Biochemist: How does a binder grip a helical surface where oily and aromatic side chains sit among charged ones? That is the problem posed by flagellar protein FliT from Dechloromonas, and our candidate is a 90-residue minibinder.

The target sequence: MAEKSLLAFFEKLQEISQTMLATREDGNWDQLELLIAARSEMIRNHQDGNYPAPSPVDRQKIRVICENIQRSDKGILEDATEWRDQIRQFILK

The starting binder: SANLEELKKITREVLDELAEILKNAIVKSLAIHDLAEIQKILKKYFKNYTEEEIKEAFREVFKEMGKDLESPETKRVLEILIKMTMSKNN

Folding the sequences together gives this model.
């Protein structure tokens, strides 16, 4: 399936990010690590794509998607840091 | 042309957004990597035991380590380790 709009590409990024959030809620960190890598690879594979200029409405939707991704990534990292620190401090006495 | 200048502006904004995602600390997080490795170890060693057997084993070992099984810290770590052990891959 070929992606033909810039908005559709960012909607796929949002879908992966939403799956990352669900995966974090399940405590499945090894799957989460794979999802993060898959998202990064998807971005690298599309960096040189030729997209038509997005409409003003599409540009605003893309902005919102990016803001949501940044917020969710920060929250996931904060949770991971807390979990690891709790385990480490407990085990190392 | 005005259309080219608008496209260049949009292009720059998009590339900056993608770059920020690739640079997010989550991409190379040692905390996520460490948790993923801990989870692999837990699943490898506990794959043939029930959740209740695993909980009891952790409780017994924590007690031998001198931990207070009733403390919120101990309960939280037990909760975390069990959740990581029992999580399902899809």
């Amino acid at each position: 399936m070929a992606e033909k709009s810039l908005l559709a590409f960012f909607e796929k990024l949002q879908e992966i990010s939403q799956t990352m959030l669900a995966t974090r809620e399940d405590g499945n960190w090894d799957q989460l690590e794979l999802l993060i890598a898959a998202r990064s690879e998807m971005i690298r594979n599309h960096q040189d794509g030729n997209y038509p200029a997005p409409s003003p409405v599409d540009r605003q939707k893309i902005r919102v998607i990016c803001e949501n991704i940044q917020r969710s990534d920060k929250g996931i990292l904060e949770d991971a840091t807390e979990w690891r620190d709790q385990i480490r401090q407990f085990i190392l006495k | 042309s005005a259309n080219l200048e608008e496209l260049k502006k949009i292009t720059r904004e998009v590339l900056d957004e993608l770059a920020e995602i690739l640079k997010n600390a989550i991409v190379k997080s040692l905390a996520i990597h460490d948790l993923a490795e801990i989870q692999k170890i837990l699943k490898k060693y506990f794959k043939n035991y029930t959740e209740e057997e695993i909980k009891e084993a952790f409780r017994e070992v924590f007690k031998e380590m001198g931990k207070d099984l009733e403390s919120p810290e101990t309960k939280r770590v037990l909760e975390i380790l069990i959740k990581m052990t029992m999580s399902k891959n899809n």

Structural biologist: It has to cover the nonpolar groups without stranding the charges. All structures and binding effects here are computed, and none has been tested by experiment. Changes are always in the binder, and the residues they touch are the target's. Each round is compared with the incumbent, the best design so far.

Biochemist: First comes p.Glu20Asn + p.Asn89His. Glu20 grazes target Gln70, and Asn89, in the binder's tail, hydrogen-bonds to Asn28. Would predicted binding be better or worse?

Structural biologist: Neither; it is expected to be similar, so the incumbent stays. Asn20 still grazes Gln70, while His89 only brushes Asn28 and Asp30. That tail hydrogen bond seems dispensable.

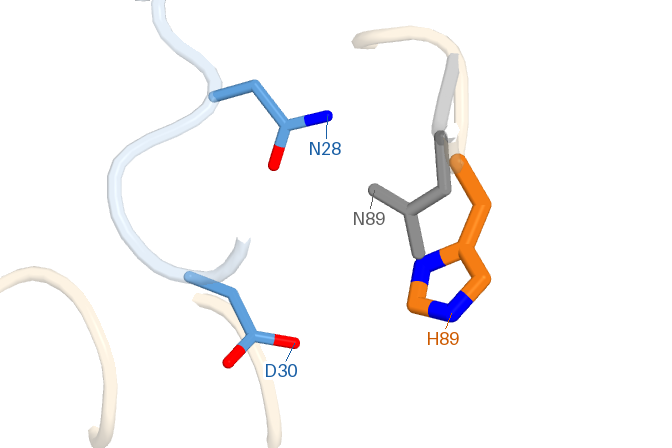
Binder p.Asn89His beside target Asn28 and Asp30, with the old side chain gray, the new one orange and target residues blue. Only one of the repeated predictions is pictured each time, with dashes for its possible hydrogen bonds; the discussion ignores those that don't recur across predictions.

Biochemist: In helix 1, Leu22 rests on target Ser40 and Ile43; in helix 3, Met65 skims Ile91. With only p.Leu22Ser + p.Met65Phe, would modelled binding remain the same?

Structural biologist: Yes, by prediction. Ser22 still reaches Ile43, and Phe65 finds no lasting partner. New salt bridges elsewhere may offset the smaller side chain at 22.

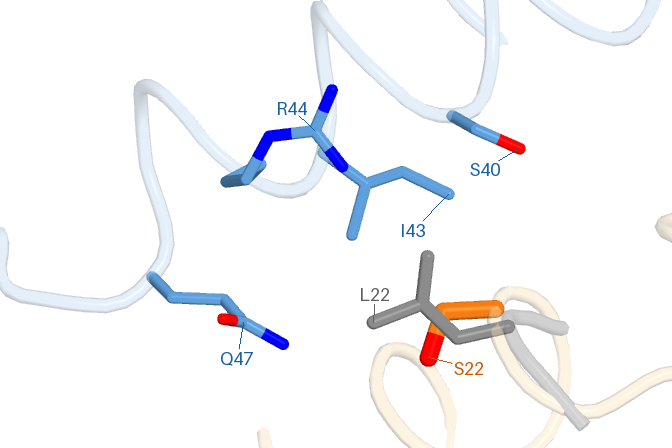
Binder p.Leu22Ser with target Ser40, Ile43, Arg44 and Gln47.

Biochemist: Going by predicted affinity, is p.Asp34Pro + p.Phe62Tyr + p.Lys67Arg worth synthesizing? Asp34 in helix 2 pairs with target Arg84. Phe62 and the loop residue Lys67 lie against Phe90, whose backbone Lys67 also hydrogen-bonds.

Structural biologist: No, it is predicted to bind far worse. The binder shifts, and although Tyr62 stays on Phe90, Arg67 only skims it. Pro34 loses the salt bridge and could distort its helix, a plausible cause, though no change is isolated.

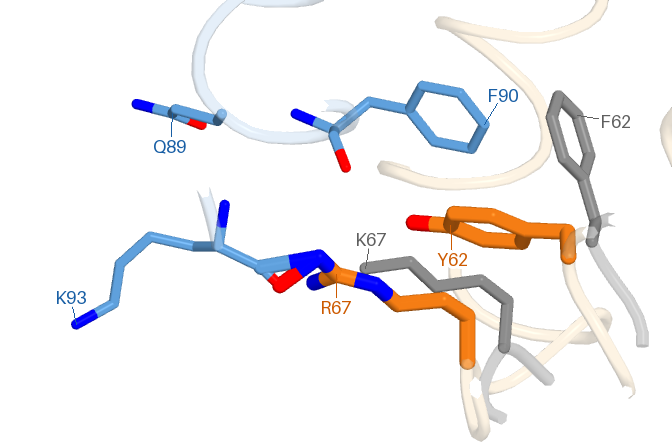
Binder p.Lys67Arg and p.Phe62Tyr with target Gln89, Phe90 and Lys93.

Biochemist: What is your verdict on p.Ile32Tyr + p.Lys67Tyr + p.Asn90Asp? Ile32 sits against target Trp29, Glu33, Ile36 and Ala80, Lys67 holds Phe90, and Asn90 brushes Gln31.

Structural biologist: Neutral; modelled binding is flat. Tyr32 trades Ala80 for Leu77, Tyr67 keeps the hold on Phe90 and adds Lys93, and Asp90 remains peripheral. Both tyrosines apparently have room.

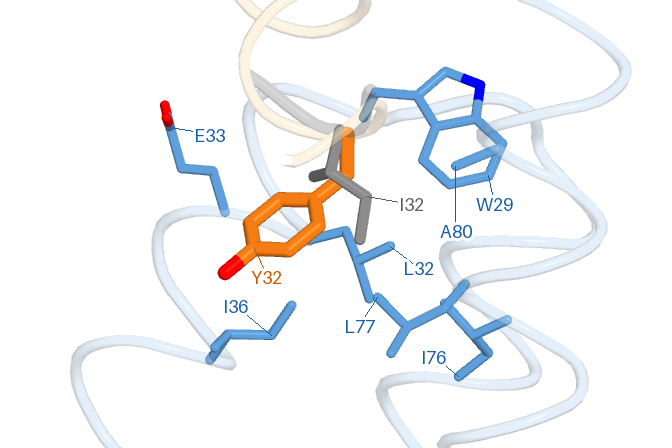
Binder p.Ile32Tyr with target Trp29, Glu33, Ile36, Leu77, Ala80 and neighbours.

Biochemist: Ile21 nestles against target Ile43 and Ile69, and Ala31 against Ala80 and Arg84. If the incumbent acquires p.Ile21Asp + p.Ala31Arg, which way does computed binding move?

Structural biologist: Downward, most likely. Arg31 adds a hydrogen bond to Thr81, but Asp21 has no stable contact. A carboxylate suits two isoleucines poorly, and an arginine beside target Arg84 may also cost something.

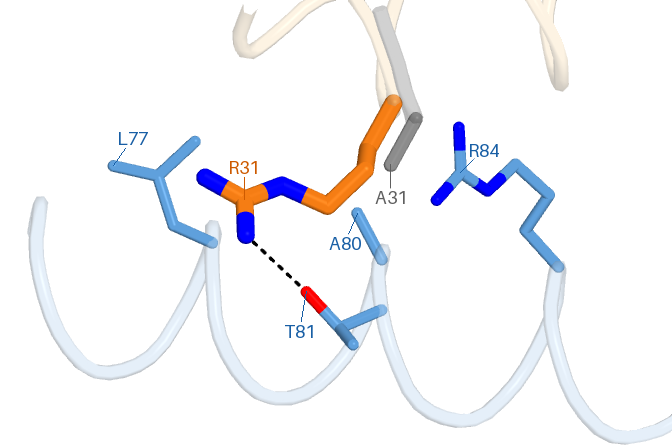
Binder p.Ala31Arg with target Leu77, Ala80, Thr81 and Arg84.

Biochemist: Is p.Gln39Ala + p.Met84Ile expected to strengthen binding? Gln39 hydrogen-bonds to the backbone of target Gly27, Trp29 and Asp30. Met84, in helix 4, lies on Trp29 and Trp83.

Structural biologist: Yes, it strengthens predicted binding, and both changes enter the incumbent. Ala39 rests on Asp30, and Ile84 keeps both tryptophans. Binder Lys43 now pairs with Asp30 and, like binder Ser87, hydrogen-bonds to Asn28. Perhaps the alanine makes room, or the less flexible isoleucine fits better.

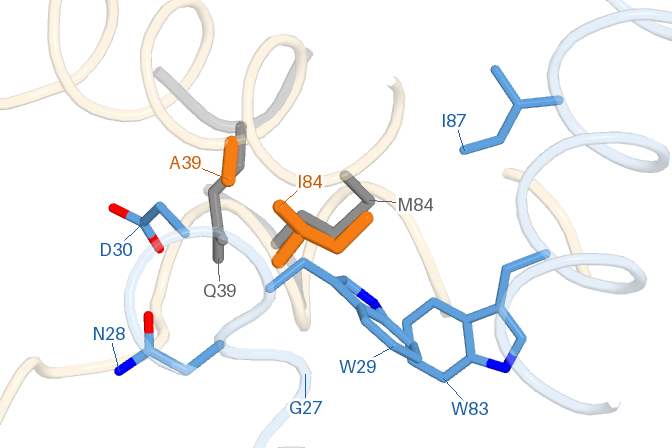
Binder p.Met84Ile and p.Gln39Ala with target Gly27, Asn28, Trp29, Asp30, Trp83 and Ile87.

Biochemist: Better or worse after p.Ala31Gly + p.Leu35Val + p.Ile38His, all in helix 2? Ala31 meets target Ala80 and Arg84, Leu35 sits among those two and both tryptophans, and Ile38 grazes Ile87.

Structural biologist: Far worse, the prediction says. His38 settles on Ile87, but Gly31 hardly reaches Ala80 and Val35 loses Trp83. Shorter side chains probably underfill this patch, and both glycine and valine are poorer helix formers.

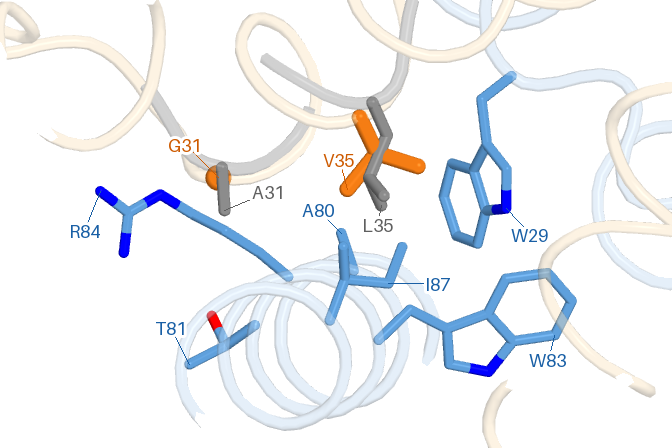
Binder p.Leu35Val and p.Ala31Gly with target Trp29, Ala80, Trp83, Arg84 and neighbours.

Biochemist: Suppose p.Leu35Tyr + p.Met65Gln is the only difference, altering that same leucine and the methionine near target Ile91. Would modelled binding stay the same?

Structural biologist: No, it is expected to fall steeply. No reliable arrangement of the complex emerges, so there are no contacts to explain why.

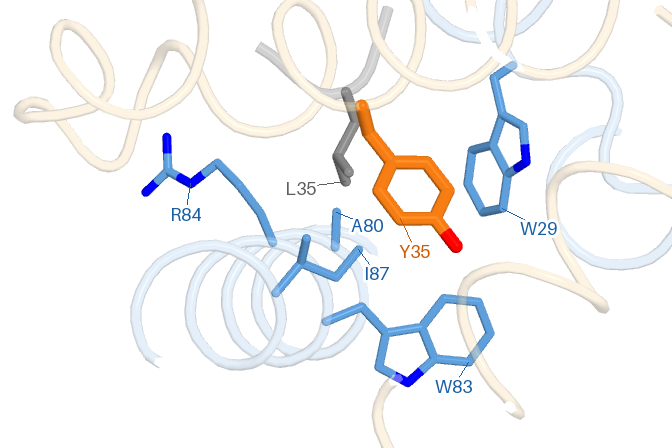
Binder p.Leu35Tyr with target Trp29, Ala80, Trp83, Arg84 and Ile87.

Biochemist: Is p.Leu35Tyr + p.Ile84Ala worth making? Both original residues touch target Trp29 and Trp83.

Structural biologist: No, it is predicted to bind much more weakly. Tyr35 keeps leucine's partners, adds Ile87 and hydrogen-bonds to the target backbone, but Ala84 leaves both tryptophans. The extra contacts apparently cannot pay for that gap, or the ring itself fits badly.

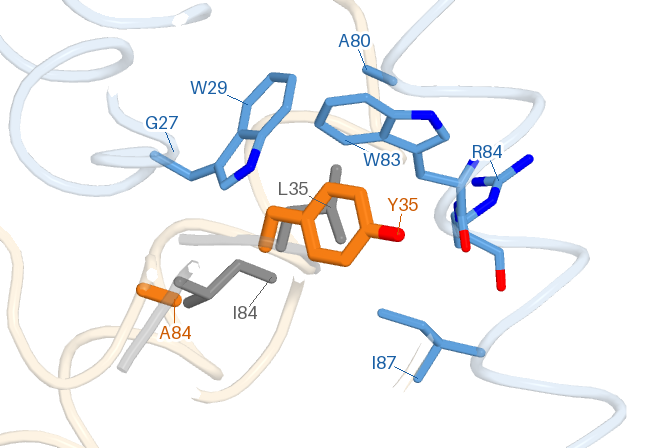
Binder p.Leu35Tyr and p.Ile84Ala with target Trp29, Trp83, Arg84 and neighbours.

Biochemist: Your verdict on p.Glu13Leu + p.Leu22Phe + p.Thr74Val? Glu13 has no regular partner, Leu22 lies on target Ser40 and Ile43, and Thr74 on Phe90.

Structural biologist: Neutral; computed binding is level. Leu13 stays unengaged and Val74 keeps Phe90. The pose moves, however, bringing Phe22 against Arg84, Ile87, Arg88, Ile91 and Leu92. Helix 1 seems to have alternative resting places of similar value.

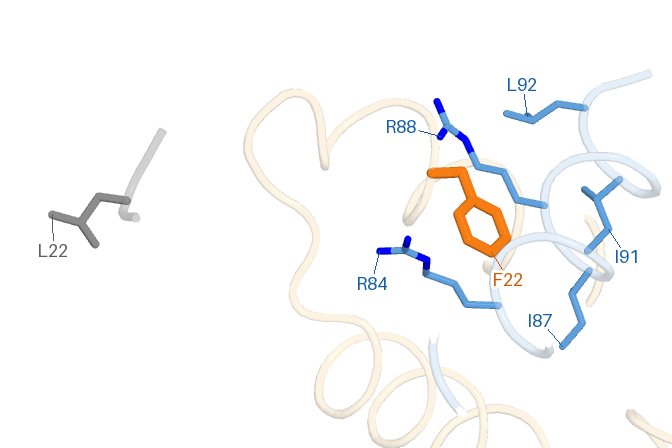
Binder p.Leu22Phe, the old binder overlaid on the new pose, with target Arg84, Ile87, Arg88, Ile91 and Leu92.

Biochemist: Where would predicted binding go with p.Leu35Phe + p.Ile84Ala, again replacing that pair on the target's tryptophans?

Structural biologist: Sharply downward, most likely. Phe35 keeps leucine's partners and adds Ile87, while Ala84 only brushes Gly27 and Trp29. So tyrosine's hydroxyl is unlikely to be the whole problem; a ring at 35, a gap at 84, or both could be.

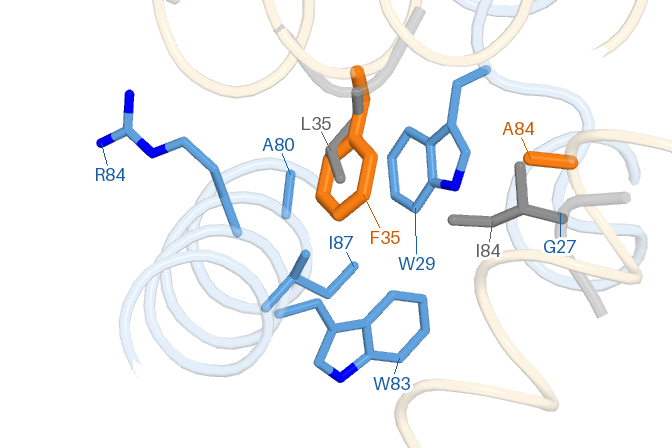
Binder p.Leu35Phe and p.Ile84Ala with target Trp29, Trp83, Arg84 and neighbours.

Biochemist: Does p.Leu7Glu + p.Asp34Asn + p.Lys83Arg strengthen modelled binding? Leu7 touches target Ala53, and Asp34 pairs with Arg84. Lys83 hydrogen-bonds to the Glu25 backbone and leans on Asp26 and Trp83.

Structural biologist: No, predicted binding gets far weaker, and the binder has no trustworthy placement. Asparagine cannot form the salt bridge, but without contacts to inspect, that is only a suspicion.

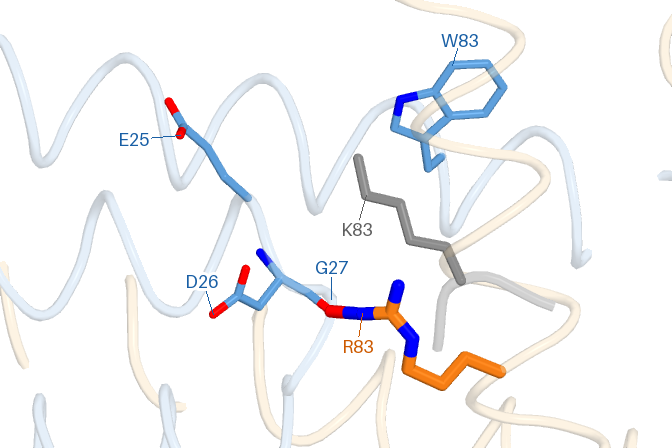
Binder p.Lys83Arg with target Glu25, Asp26, Gly27 and Trp83.

Biochemist: Ile26 touches target Ile36 and Asp73, while Ala31 meets Ala80 and Arg84. Better or worse after p.Ile26Val + p.Ala31Pro?

Structural biologist: Better, in the prediction, and this becomes the incumbent. Val26 has no consistent partner, while Pro31 adds Leu77 and Thr81. Proline often suits the start of a helix, and its compact ring may fill this spot. Helix 1 also moves its contacts toward target Ile87 and Ile91, so the credit is uncertain.

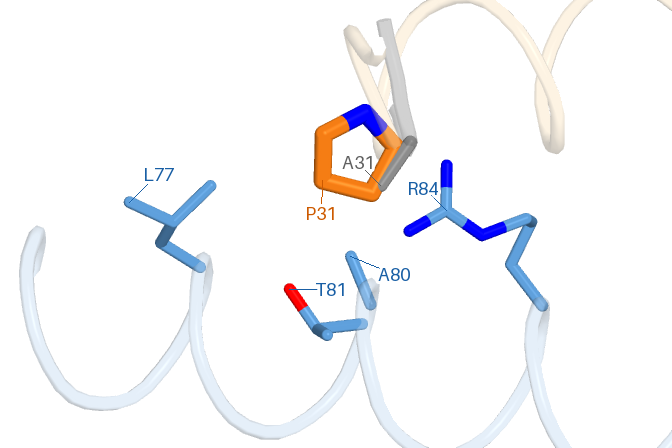
Binder p.Ala31Pro with target Leu77, Ala80, Thr81 and Arg84.

Biochemist: Would computed binding remain the same with p.Val27Ser + p.Ala36Ser + p.Lys67Arg? Val27 now lacks a partner, Ala36 rests on target Asp30 and Glu33, and Lys67 holds Phe90.

Structural biologist: No, it is predicted to increase, and all three are carried forward. Ser27 stays free, and Ser36 adds a hydrogen bond to Glu33, a plausible gain. Arg67 keeps Phe90 and reaches Lys93 despite their like charges. Its presence here suggests it does not alone explain the loss in round three.

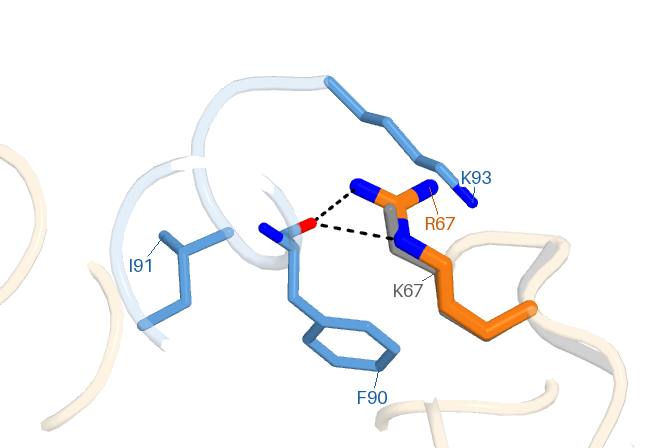
Binder p.Lys67Arg with target Phe90, Ile91 and Lys93.

Biochemist: Is p.Leu22Ala + p.Glu73Asp worth synthesizing? Leu22 now lies on target Ile87 and Arg88, and Glu73 touches Phe90 and pairs with Lys93.

Structural biologist: Probably not; predicted binding looks unchanged. Ala22 touches Arg88 and Leu92, while the shorter Asp73 loses the salt bridge. That pairing at the rim seems to contribute little.

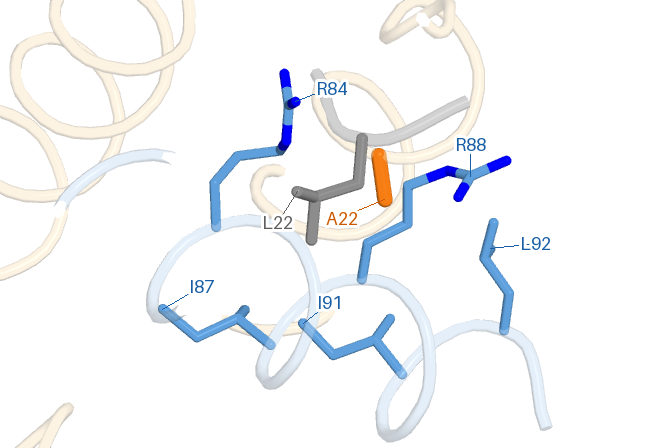
Binder p.Leu22Ala with target Arg84, Ile87, Arg88, Ile91 and Leu92.

Biochemist: And the verdict on p.Leu15Ile + p.Lys43Ala? Leu15 touches target Ile91, and Lys43 bonds to Asn28 and Asp30.

Structural biologist: Neutral; modelled binding holds steady. Ile15 keeps Ile91, and Ala43 loses both partners. Exposed salt bridges compete with water and often earn little, which casts doubt on Lys43 as the source of round six's gain.

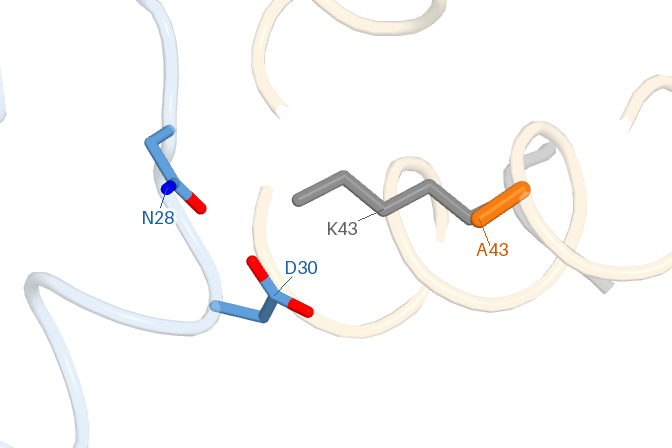
Binder p.Lys43Ala with target Asn28 and Asp30.

Biochemist: His33 hydrogen-bonds to target Glu33, and Ser87 to Asn28 while touching Asp26. Which way would p.His33Tyr + p.Ser87Tyr move predicted binding?

Structural biologist: Down, most likely. Both tyrosines keep touching those partners but lose the hydrogen bonds, and binder Lys88 loses its backbone bond to Asn28. Bulky rings may suit this polar edge poorly.

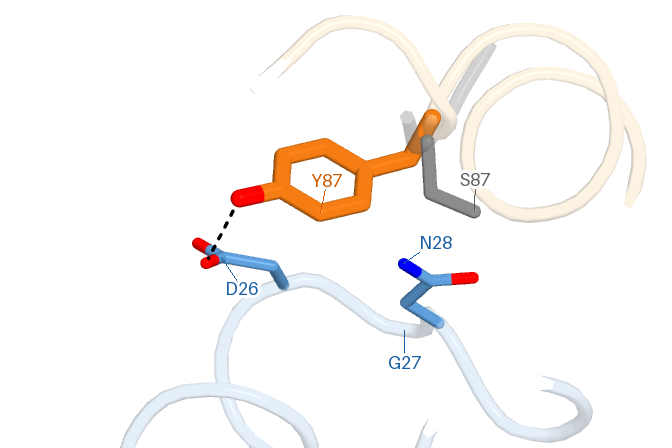
Binder p.Ser87Tyr with target Asp26, Gly27 and Asn28.

Biochemist: Does p.Ser36Tyr + p.Lys83His strengthen computed binding? Ser36 hydrogen-bonds to target Glu33, and Lys83 to the Glu25 backbone, alongside Asp26.

Structural biologist: No, it is expected to weaken greatly. Tyr36 stays against Asp30 and Glu33 without the hydrogen bond. His83 bonds to the Glu25 and Asp26 backbone but is probably uncharged. Crowding at 36 or lost charge beside those acids could be responsible.

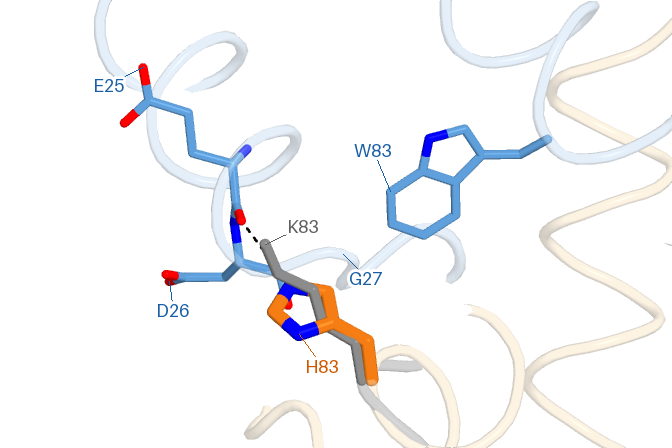
Binder p.Lys83His with target Glu25, Asp26, Gly27 and Trp83.

Biochemist: Which design is best overall?

Structural biologist: The incumbent from round fourteen, carrying p.Ile26Val + p.Val27Ser + p.Ala31Pro + p.Ala36Ser + p.Gln39Ala + p.Lys67Arg + p.Met84Ile. It is predicted to bind far better than the start, with a confidently modelled interface.

Its sequence: SANLEELKKITREVLDELAEILKNAVSKSLPIHDLSEIAKILKKYFKNYTEEEIKEAFREVFKEMGRDLESPETKRVLEILIKITMSKNN

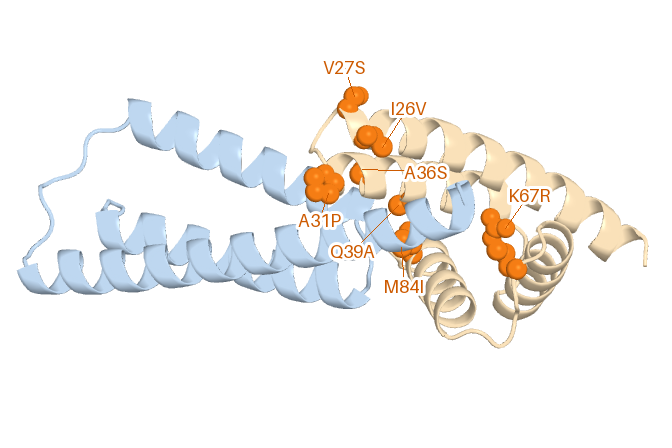
The final complex, with the target pale blue, the binder pale orange and side chains that differ from the start as orange spheres.

Biochemist: So what does this target want?

Structural biologist: The predictions favor medium-sized aliphatic side chains, binder Leu35 and Ile84, on target Trp29 and Trp83, with a compact Pro31 against Ala80. Binder Phe62, Arg67 and Val77 gather around target Phe90. At the polar edge they favor Asp34 facing target Arg84, Lys83 by Glu25 and Asp26, a small residue at 39, and hydrogen bonds from His33 and Ser36 to Glu33 and from Ser87 to Asn28. Binder positions 22, 43, 73 and 89 look forgiving.

They disfavor designs that shrink Leu35 or give it a ring, trim Ile84 to alanine, remove the charge at 34, replace Lys83 or put tyrosines along that polar edge. Every round combines changes, so these preferences are inferences, and extra contacts alone do not guarantee better predicted binding.